Scientist: The target is a YCII-related domain-containing protein from Gammaproteobacteria, possibly just one domain of it: MLHAVTLTYLRHEEDIARHLDAHKQWLIRGFKEERIIFAGPLSNGSGGYILFHSDNSDSVHHFLKDDPFVEHNVVSVSLVSIEPALCSKDFPEKWSGESKAI

Our starting antibody Fv, numbered sequentially along each chain, is: VH: EVQLQESGTELVKPGASVKISCKASGYTLTNGYAHWVKQRPEQGLEWIGYILLFLNFKKYNEKFKVKATLTADQSSSTAYMQLNSLTSEDSAVYFCKRIKANPSAKTYWGQGTTLTVSS VL: DIELTQSPSSLSASLGGKVTITCKASQDLSDWLGWYQHKPGKGPRLLIHYATESEPGIPSRFRGSGSGRDYSFSISNLEGGDIATYYCLQFKSNKTFGGGTKLEIK

Computed backbone of the complex, before any changes:
């Protein structure tokens, strides 16, 4: 199961900057623990996007609580859980679930 | 302590391009924001955009989206702004502002780069 | 874009006096407004953040107030070191500076 997480900034760049290095370390941990597939800023600069791979959304919520941006109210969180149905043939099998490669 | 050094005075021809630098002392500044501000004596200050150094993410004021290109070199802790298709309206002082990515969020300003575009 | 109308464009005041600068926005800022001091040969210095919050090390004689579309900035007990151009900046949608206020002290 995949979990699409949108983080939306509630604070200005100077407040974001206070927690940015700690948030970076949290992201690195999520990649190293194989929880995060990818992350990046939204193109309009209003926040960030994180795609998780996990068997359930509770695991994602627990990991998000440790994000310094969440802990310090720098962002609001939106989470949508997705059952993969279709994927590109080059999409990594370990994240594609039972989806059909096209 | 972090100190910022911008490019010095630049004298350029109309239609040319120029690349302005903003170097922080110390290579430990691989994260944070670099903003650019334009100052003209009769028009005051205008925000151009920023680059978030770790992600190489850029956000522009729509007015400058074509005029300016923001880049960075994380290994040298240097932010760059390239200005294209120069005209006399680009003659200004350009300031860089760096915001440190730590709990202090300490802000630093460069001394300014004076750009003169003359025909 | 959100436009800022800053008034007045210039001020002249006496040492020890008080001045007030206003900044009116074209739309509600929800207090996402700052006040900057700019001296020749130096970069702008942020004094007040989020309309009313003083930056660390800024004397209390620099004060911000207002909400919505209407914001004010005051300097009391004016000192010679306060000679500068002052700008409001909105950061709710992109960033827009006010036109600036040049302060002279006689």
């Amino acid at each position: 199961m995949l979990h699409a997480v949108t983080l939306t900034y509630l604070r200005h760049e100077e407040d974001i900057a206070r927690h940015l290095d700690a948030h970076k370390q949290w992201l690195i941990r999520g990649f190293k623990e194989e929880r995060i597939i990818f992350a990046g800023p939204l193109s309009n600069g209003s926040g960030g996007y994180i795609l998780f791979h996990s068997d359930n959304s509770d695991s994602v919520h627990h990991f998000l609580k440790d994000d310094p941006f969440v802990e310090h109210n720098v962002v609001s969180v939106s989470l949508v859980s997705i059952e993969p149905a279709l994927c590109s043939k080059d999409f990594p099998e370990k994240w594609s679930g039972e989806s059909k490669a096209i | 302590e972090v100190q910022l050094q911008e490019s010095g005075t630049e004298l350029v021809k109309p239609g040319a391009s120029v690349k302005i630098s903003c170097k922080a002392s110390g290579y430990t500044l691989t994260n944070g924001y670099a903003h650019w501000v334009k100052q003209r004596p009769e028009q005051g200050l205008e925000w151009i955009g920023y680059i978030l150094l770790f992600l190489n993410f850029k956000k522009y004021n729509e007015k400058f989206k074509v005029k300016a290109t923001l880049t960075a070199d994380q290994s040298s802790s240097t932010a760059y702004m390239q200005l294209n298709s120069l005209t006399s309206e680009d003659s200004a002082v350009y300031f860089c502002k760096r915001i440190k990515a730590n709990p202090s969020a300490k802000t630093y300003w460069g001394q300014g780069t004076t750009l003169t575009v003359s025909s | 874009d959100i436009e800022l109308t800053q008034s007045p464009s210039s001020l002249s005041a006496s040492l020890g006096g008080k001045v007030t600068i206003t900044c009116k926005a074209s739309q509600d800022l929800s207090d996402w407004l700052g006040w900057y001091q700019h001296k020749p040969g130096k970069g702008p210095r942020l004094l007040i953040h989020y309309a009313t919050e003083s930056e660390p090390g800024i004397p209390s004689r620099f004060r911000g107030s207002g909400s919505g579309r209407d914001y004010s900035f005051s300097i009391s007990n004016l000192e010679g070191g306060d000679i500068a151009t002052y700008y409001c900046l909105q950061f709710k949608s992109n960033k827009t500076f006010g036109g600036g206020t040049k302060l002279e002290i006689k």

Where is the site?

Colleague: It spans target Y9 to H12, helical residues between E13 and L27, and P41 to G45. All structures and binding effects here are predictions, not measurements.

Scientist: Round 1 tries heavy-chain F57W and light-chain Y50D. The phenylalanine rests on target P41, S43 and G45; the tyrosine contacts R11 and hydrogen-bonds to H12 and D15.

Colleague: Computed binding drops sharply, and no reliable pose emerges. Tryptophan may be too bulky, or aspartate may repel target D15.

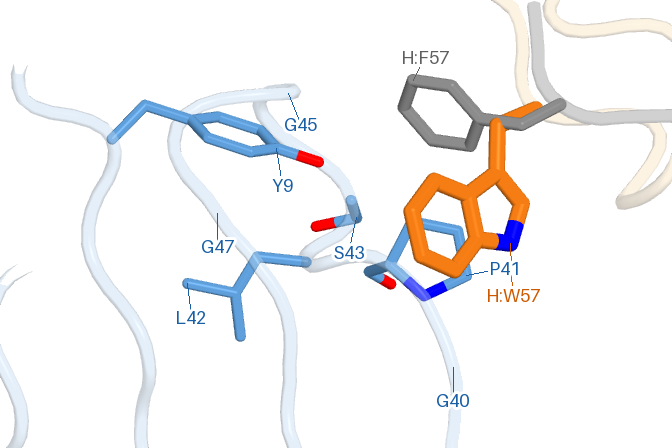
Heavy-chain F57W overlaid on the earlier pose near target P41, S43 and G45, with the old side chain gray, the new orange and target residues blue. Only one of the repeated predictions is pictured each time, with dashes for its possible hydrogen bonds; the text goes by what most predictions agree on, which may be fewer bonds.

Scientist: Round 2 combines heavy-chain F54W and T107V. The phenylalanine touches target K24, while the threonine grazes E14.

Colleague: The pair is expected to help and becomes the current lead. Tryptophan reaches target L27 as well as K24, and valine sits against E14. Both plausibly bury more nonpolar surface.

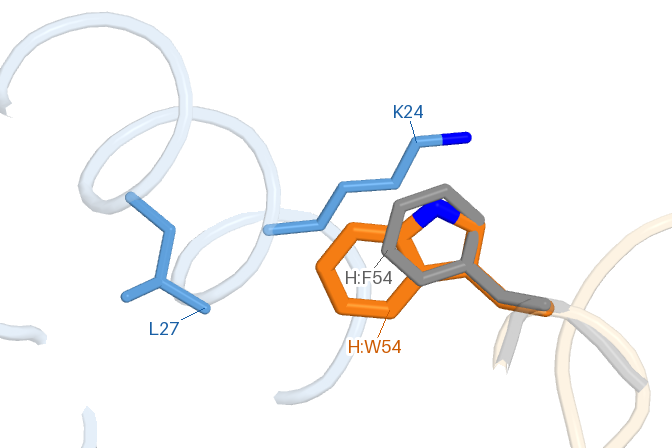
Heavy-chain F54W with target K24 and L27.

Scientist: What about round 3, heavy-chain A101F and light-chain F91L? These contact target L20 and H12, respectively.

Colleague: They are predicted to destabilize the complex greatly. Phenylalanine adds target A17 and leucine keeps H12, but both contacts gained in round 2 disappear. The new ring may wedge the surfaces apart.

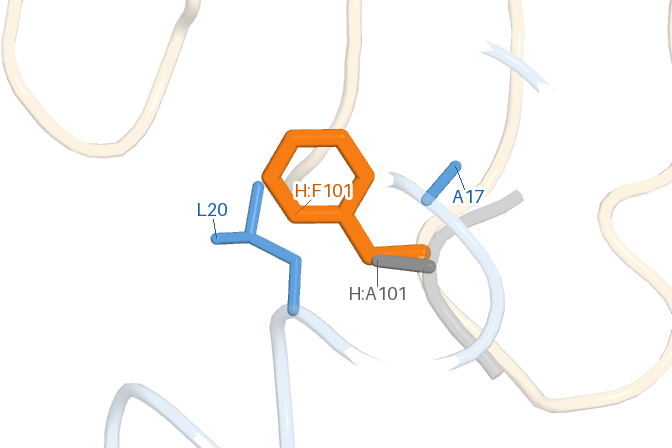
Heavy-chain A101F with target A17 and L20.

Scientist: Round 4 brings heavy-chain Y33D and F57I. The tyrosine lies on target E13 and A17, the phenylalanine along P41, L42, S43 and G45.

Colleague: Computed binding falls steeply. The pose shifts, and neither replacement holds a contact. Losing two rings probably loosens the fit, and aspartate may repel target E13.

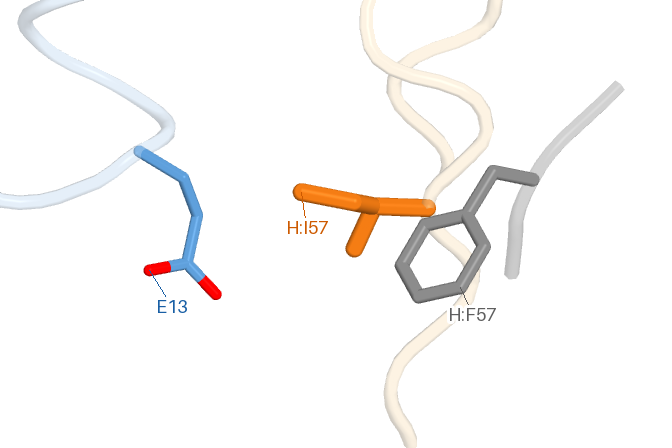
Heavy-chain F57I with target E13, the old binder overlaid on the new pose.

Scientist: Round 5 pairs heavy-chain G32S, where glycine brushes target L20, with light-chain K95L, where lysine salt-bridges E13.

Colleague: That is expected to hurt badly. Neither new residue engages the target, and heavy-chain K97 swaps its salt bridge from target E14 to E13. The acidic pair likely needs both lysines.

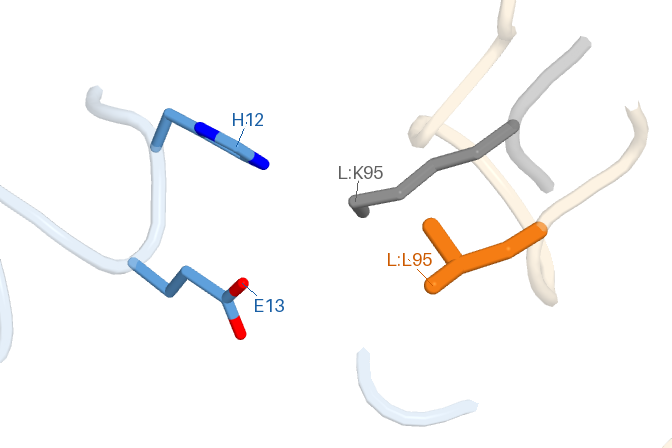
Light-chain K95L with target H12 and E13.

Scientist: In round 6 come heavy-chain K100E and light-chain K92G. The first lysine skims target A17; the second has no lasting contact.

Colleague: Computed binding goes up, making this the current lead. The contacts are unchanged and don't explain it, though less positive charge might suit a site bearing R11 and R18.

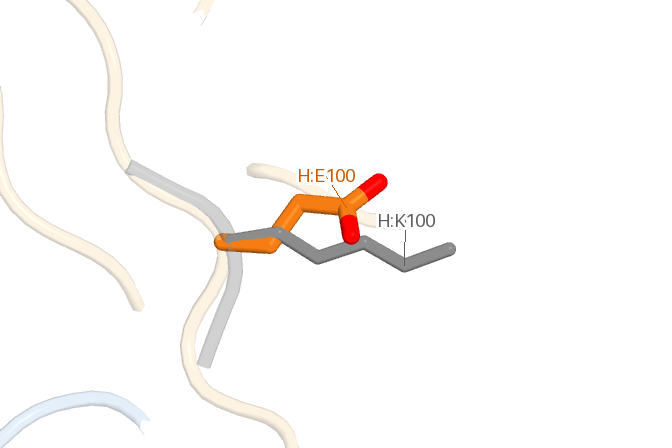
Heavy-chain K100E, with no target residue close enough to draw.

Scientist: Round 7 takes heavy-chain Y33N, at the ring covering target E13 and A17, and light-chain H49T, whose histidine hydrogen-bonds to H12.

Colleague: The mutations are expected to hurt. Threonine preserves the hydrogen bond, but asparagine hardly reaches target E13, and heavy-chain Y50 loses it. The missing ring is a plausible cause.

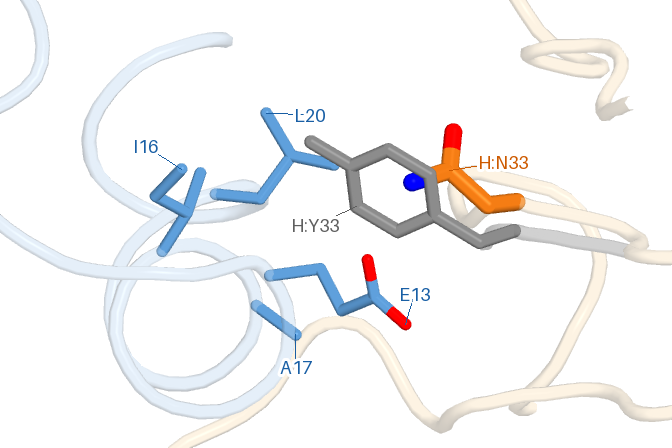
Heavy-chain Y33N with target E13 and A17.

Scientist: Round 8 uses heavy-chain Y33R at that same ring, plus heavy-chain P103Q, where proline lightly touches target R18.

Colleague: Computed binding goes down. Arginine salt-bridges target E13 and the glutamine backbone bonds to R18, yet heavy-chain S104 loses its R18 bond. Charge pairing apparently doesn't make up for the lost tyrosine packing or proline rigidity.

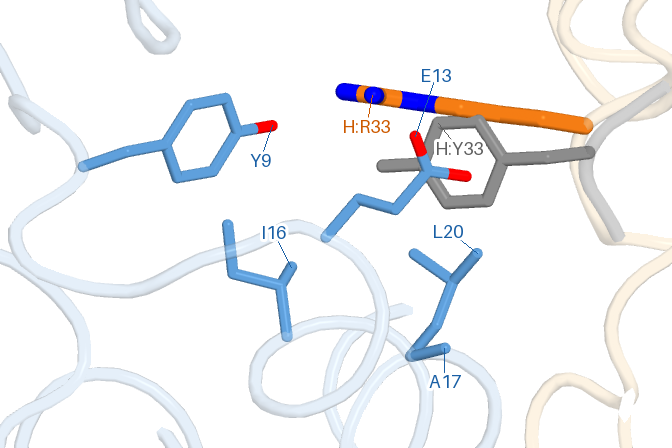
Heavy-chain Y33R with target E13 and A17.

Scientist: And round 9, heavy-chain N31D with light-chain E55L? The asparagine grazes target K24, and the glutamate sits near E14.

Colleague: This is predicted to stabilize the complex and becomes the current lead. Neither replacement makes a steady contact, but light-chain E53 gains a salt bridge to target R11. Relieving repulsion with E14 probably contributes.

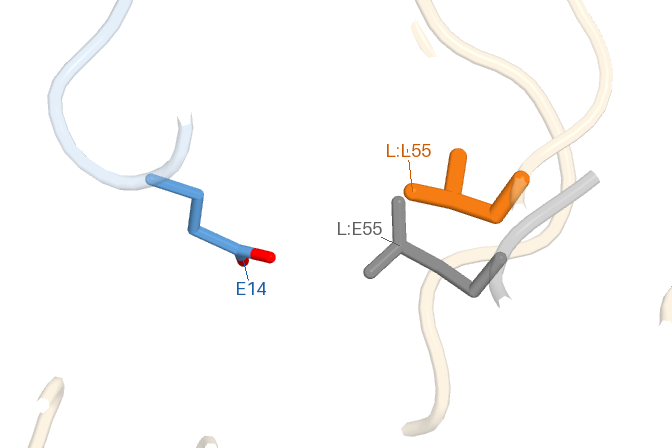
Light-chain E55L with target E14.

Scientist: Round 10 tests heavy-chain F57Y and N102Y. The phenylalanine covers the target's P41 to G45 stretch; the asparagine shares a backbone hydrogen bond with A17.

Colleague: Computed binding goes down a long way. Heavy-chain Y57 gains bonds to the target backbone, but heavy-chain Y102 trades A17 for D21, and its neighbors lose their bonds to R18. Disturbing CDR-H3 may outweigh the gains.

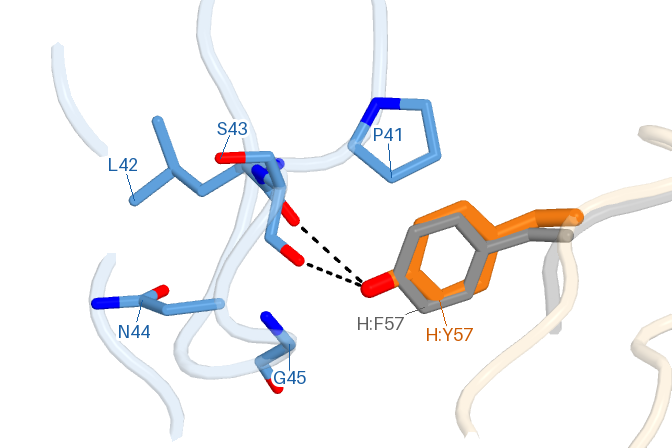
Heavy-chain F57Y with target P41 to G45.

Scientist: Round 11 makes heavy-chain F57P and light-chain F91T, replacing the rings on that stretch and on target H12.

Colleague: A large destabilization is predicted. Threonine hydrogen-bonds to target H12, but proline retains only P41, and heavy-chain L55 and K59 lose P41 and N44. Proline seems unable to span this surface.

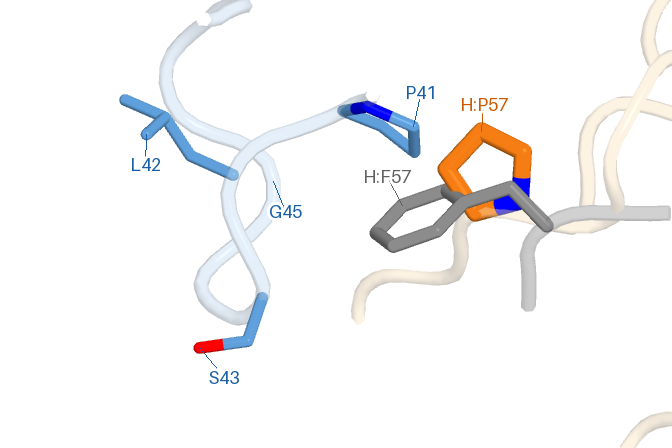
Heavy-chain F57P with target P41, L42, S43 and G45.

Scientist: Round 12 has heavy-chain Y50L, at a tyrosine touching target E13, and heavy-chain F57D, again on the P41 stretch.

Colleague: These are expected to hurt. Leucine keeps target E13, whereas aspartate holds only P41, and the same neighboring contacts vanish. The phenyl ring may support that whole patch.

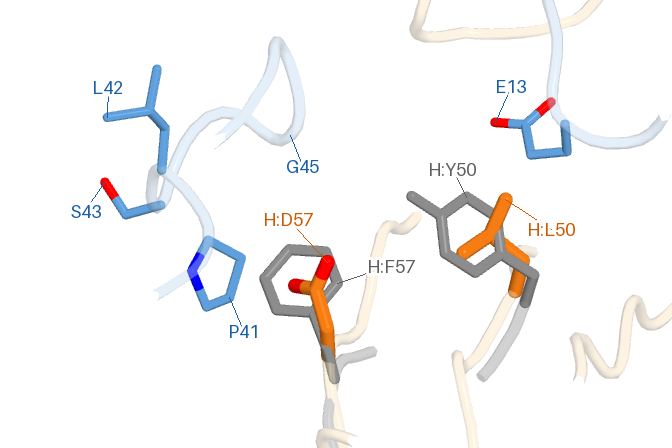
Heavy-chain F57D and Y50L with target E13, P41, L42, S43 and G45.

Scientist: For round 13, heavy-chain I99Y accompanies light-chain F91N. The isoleucine lies against target E13 and E14, the phenylalanine against H12.

Colleague: Computed binding declines. Asparagine hydrogen-bonds to target H12 and the new tyrosine reaches A17, but heavy-chain Y33 and Y50 lose A17 and E13, respectively. The added bulk may displace them.

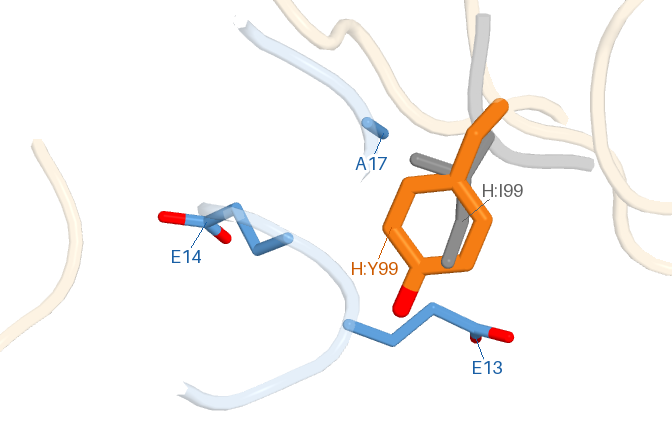
Heavy-chain I99Y with target E13, E14 and A17.

Scientist: Round 14 introduces heavy-chain F57T, on the P41 stretch, and light-chain E53T, at the salt bridge to target R11.

Colleague: The complex is predicted to be destabilized. The heavy-chain threonine touches only target P41, and the light-chain one loses R11. Either loss could be responsible.

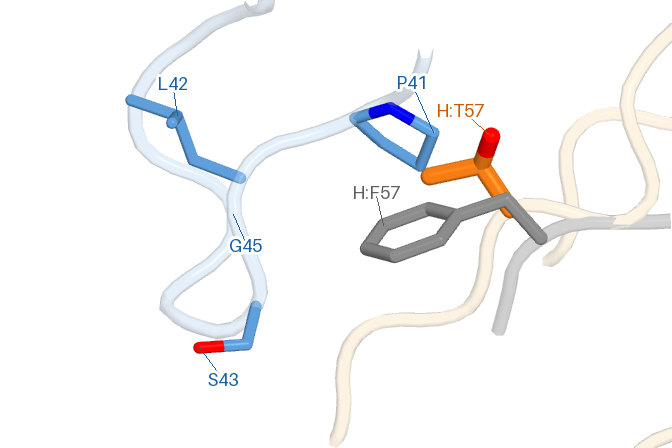
Heavy-chain F57T with target P41, L42, S43 and G45.

Scientist: How does round 15 fare, with heavy-chain K59R and light-chain F91L? The originals contact target N44 and H12.

Colleague: Computed binding is essentially unchanged, so the current lead stays. Arginine adds target G45 and a bond to the S43 backbone, while leucine keeps H12. Leucine seems tolerable, pointing toward heavy-chain A101F in round 3, unless arginine masks a cost here.

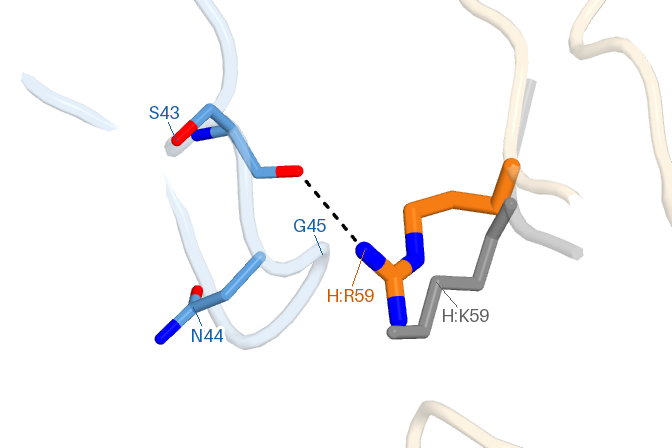
Heavy-chain K59R with target S43, N44 and G45.

Scientist: Round 16 joins heavy-chain A101Q, where alanine meets target L20, and light-chain E53P, where glutamate pairs with R11.

Colleague: This is expected to hurt. Glutamine extends to target D21, but proline gives up the salt bridge. That loss, or crowding around L20, could explain it.

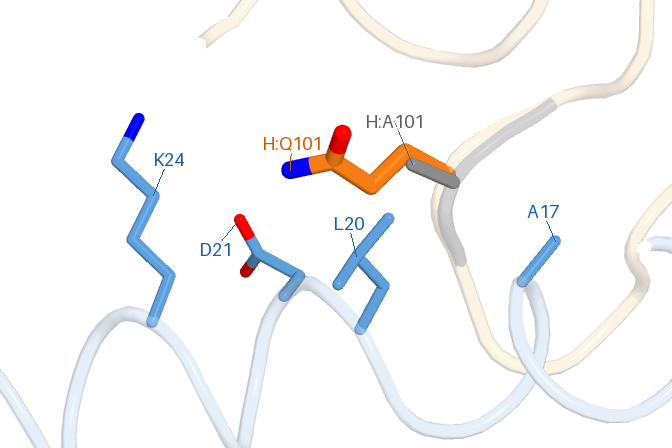
Heavy-chain A101Q with target L20 and D21.

Scientist: Round 17 tries heavy-chain V107N and light-chain H49W. Valine rests on target E14, and histidine hydrogen-bonds to H12.

Colleague: Computed binding goes down. Asparagine scarcely contacts target E14, and tryptophan touches H12 without the hydrogen bond. Both probably fit less well.

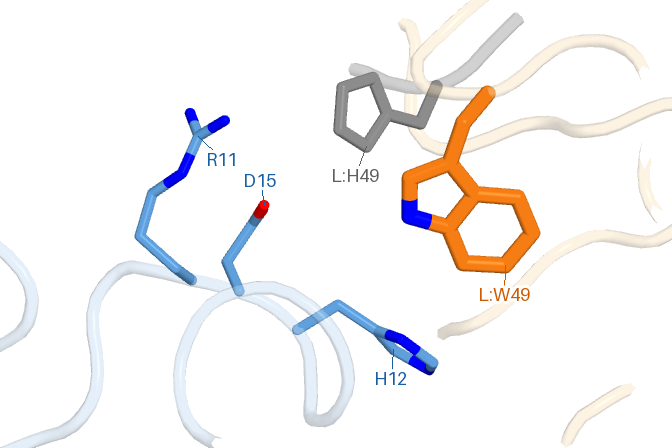
Light-chain H49W with target R11, H12 and D15.

Scientist: Which design is best overall?

Colleague: The round 9 design, carrying heavy-chain N31D, F54W, K100E and T107V with light-chain K92G and E55L. Its predicted binding is far better than the start's, with a confidently modelled interface: VH: EVQLQESGTELVKPGASVKISCKASGYTLTDGYAHWVKQRPEQGLEWIGYILLWLNFKKYNEKFKVKATLTADQSSSTAYMQLNSLTSEDSAVYFCKRIEANPSAKVYWGQGTTLTVSS VL: DIELTQSPSSLSASLGGKVTITCKASQDLSDWLGWYQHKPGKGPRLLIHYATESLPGIPSRFRGSGSGRDYSFSISNLEGGDIATYYCLQFGSNKTFGGGTKLEIK

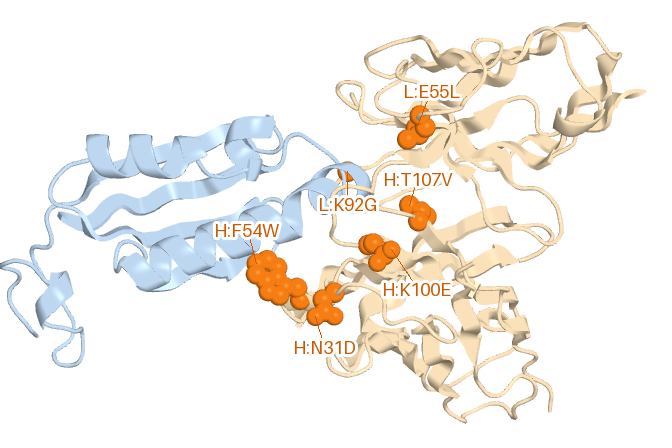
The final complex, with the target pale blue, the binder pale orange and side chains changed from the start as orange spheres.

Scientist: So what does this target want from a binder?

Colleague: Mutations come in pairs, so individual roles are inferred. The predictions favor aromatic coverage: heavy-chain F57 along target P41 to G45, heavy-chain Y33 and Y50 at E13, and heavy-chain W54 over L20 and K24. Target R11 and H12 suit light-chain W32 and Y50, with light-chain H49 hydrogen-bonding to H12.

They also favor complementary charges: light-chain K95 for target E13, heavy-chain K97 for E14, and light-chain E53 for R11. Compact nonpolar side chains fit heavy-chain I99, A101 and V107, while heavy-chain N102 to S104 supply backbone bonds to target A17 and R18.

The things to avoid are acids near target E13, E14 or D15, extra bulk in CDR-H3, and replacing heavy-chain Y33 or F57, even when a substitute offers new polar contacts.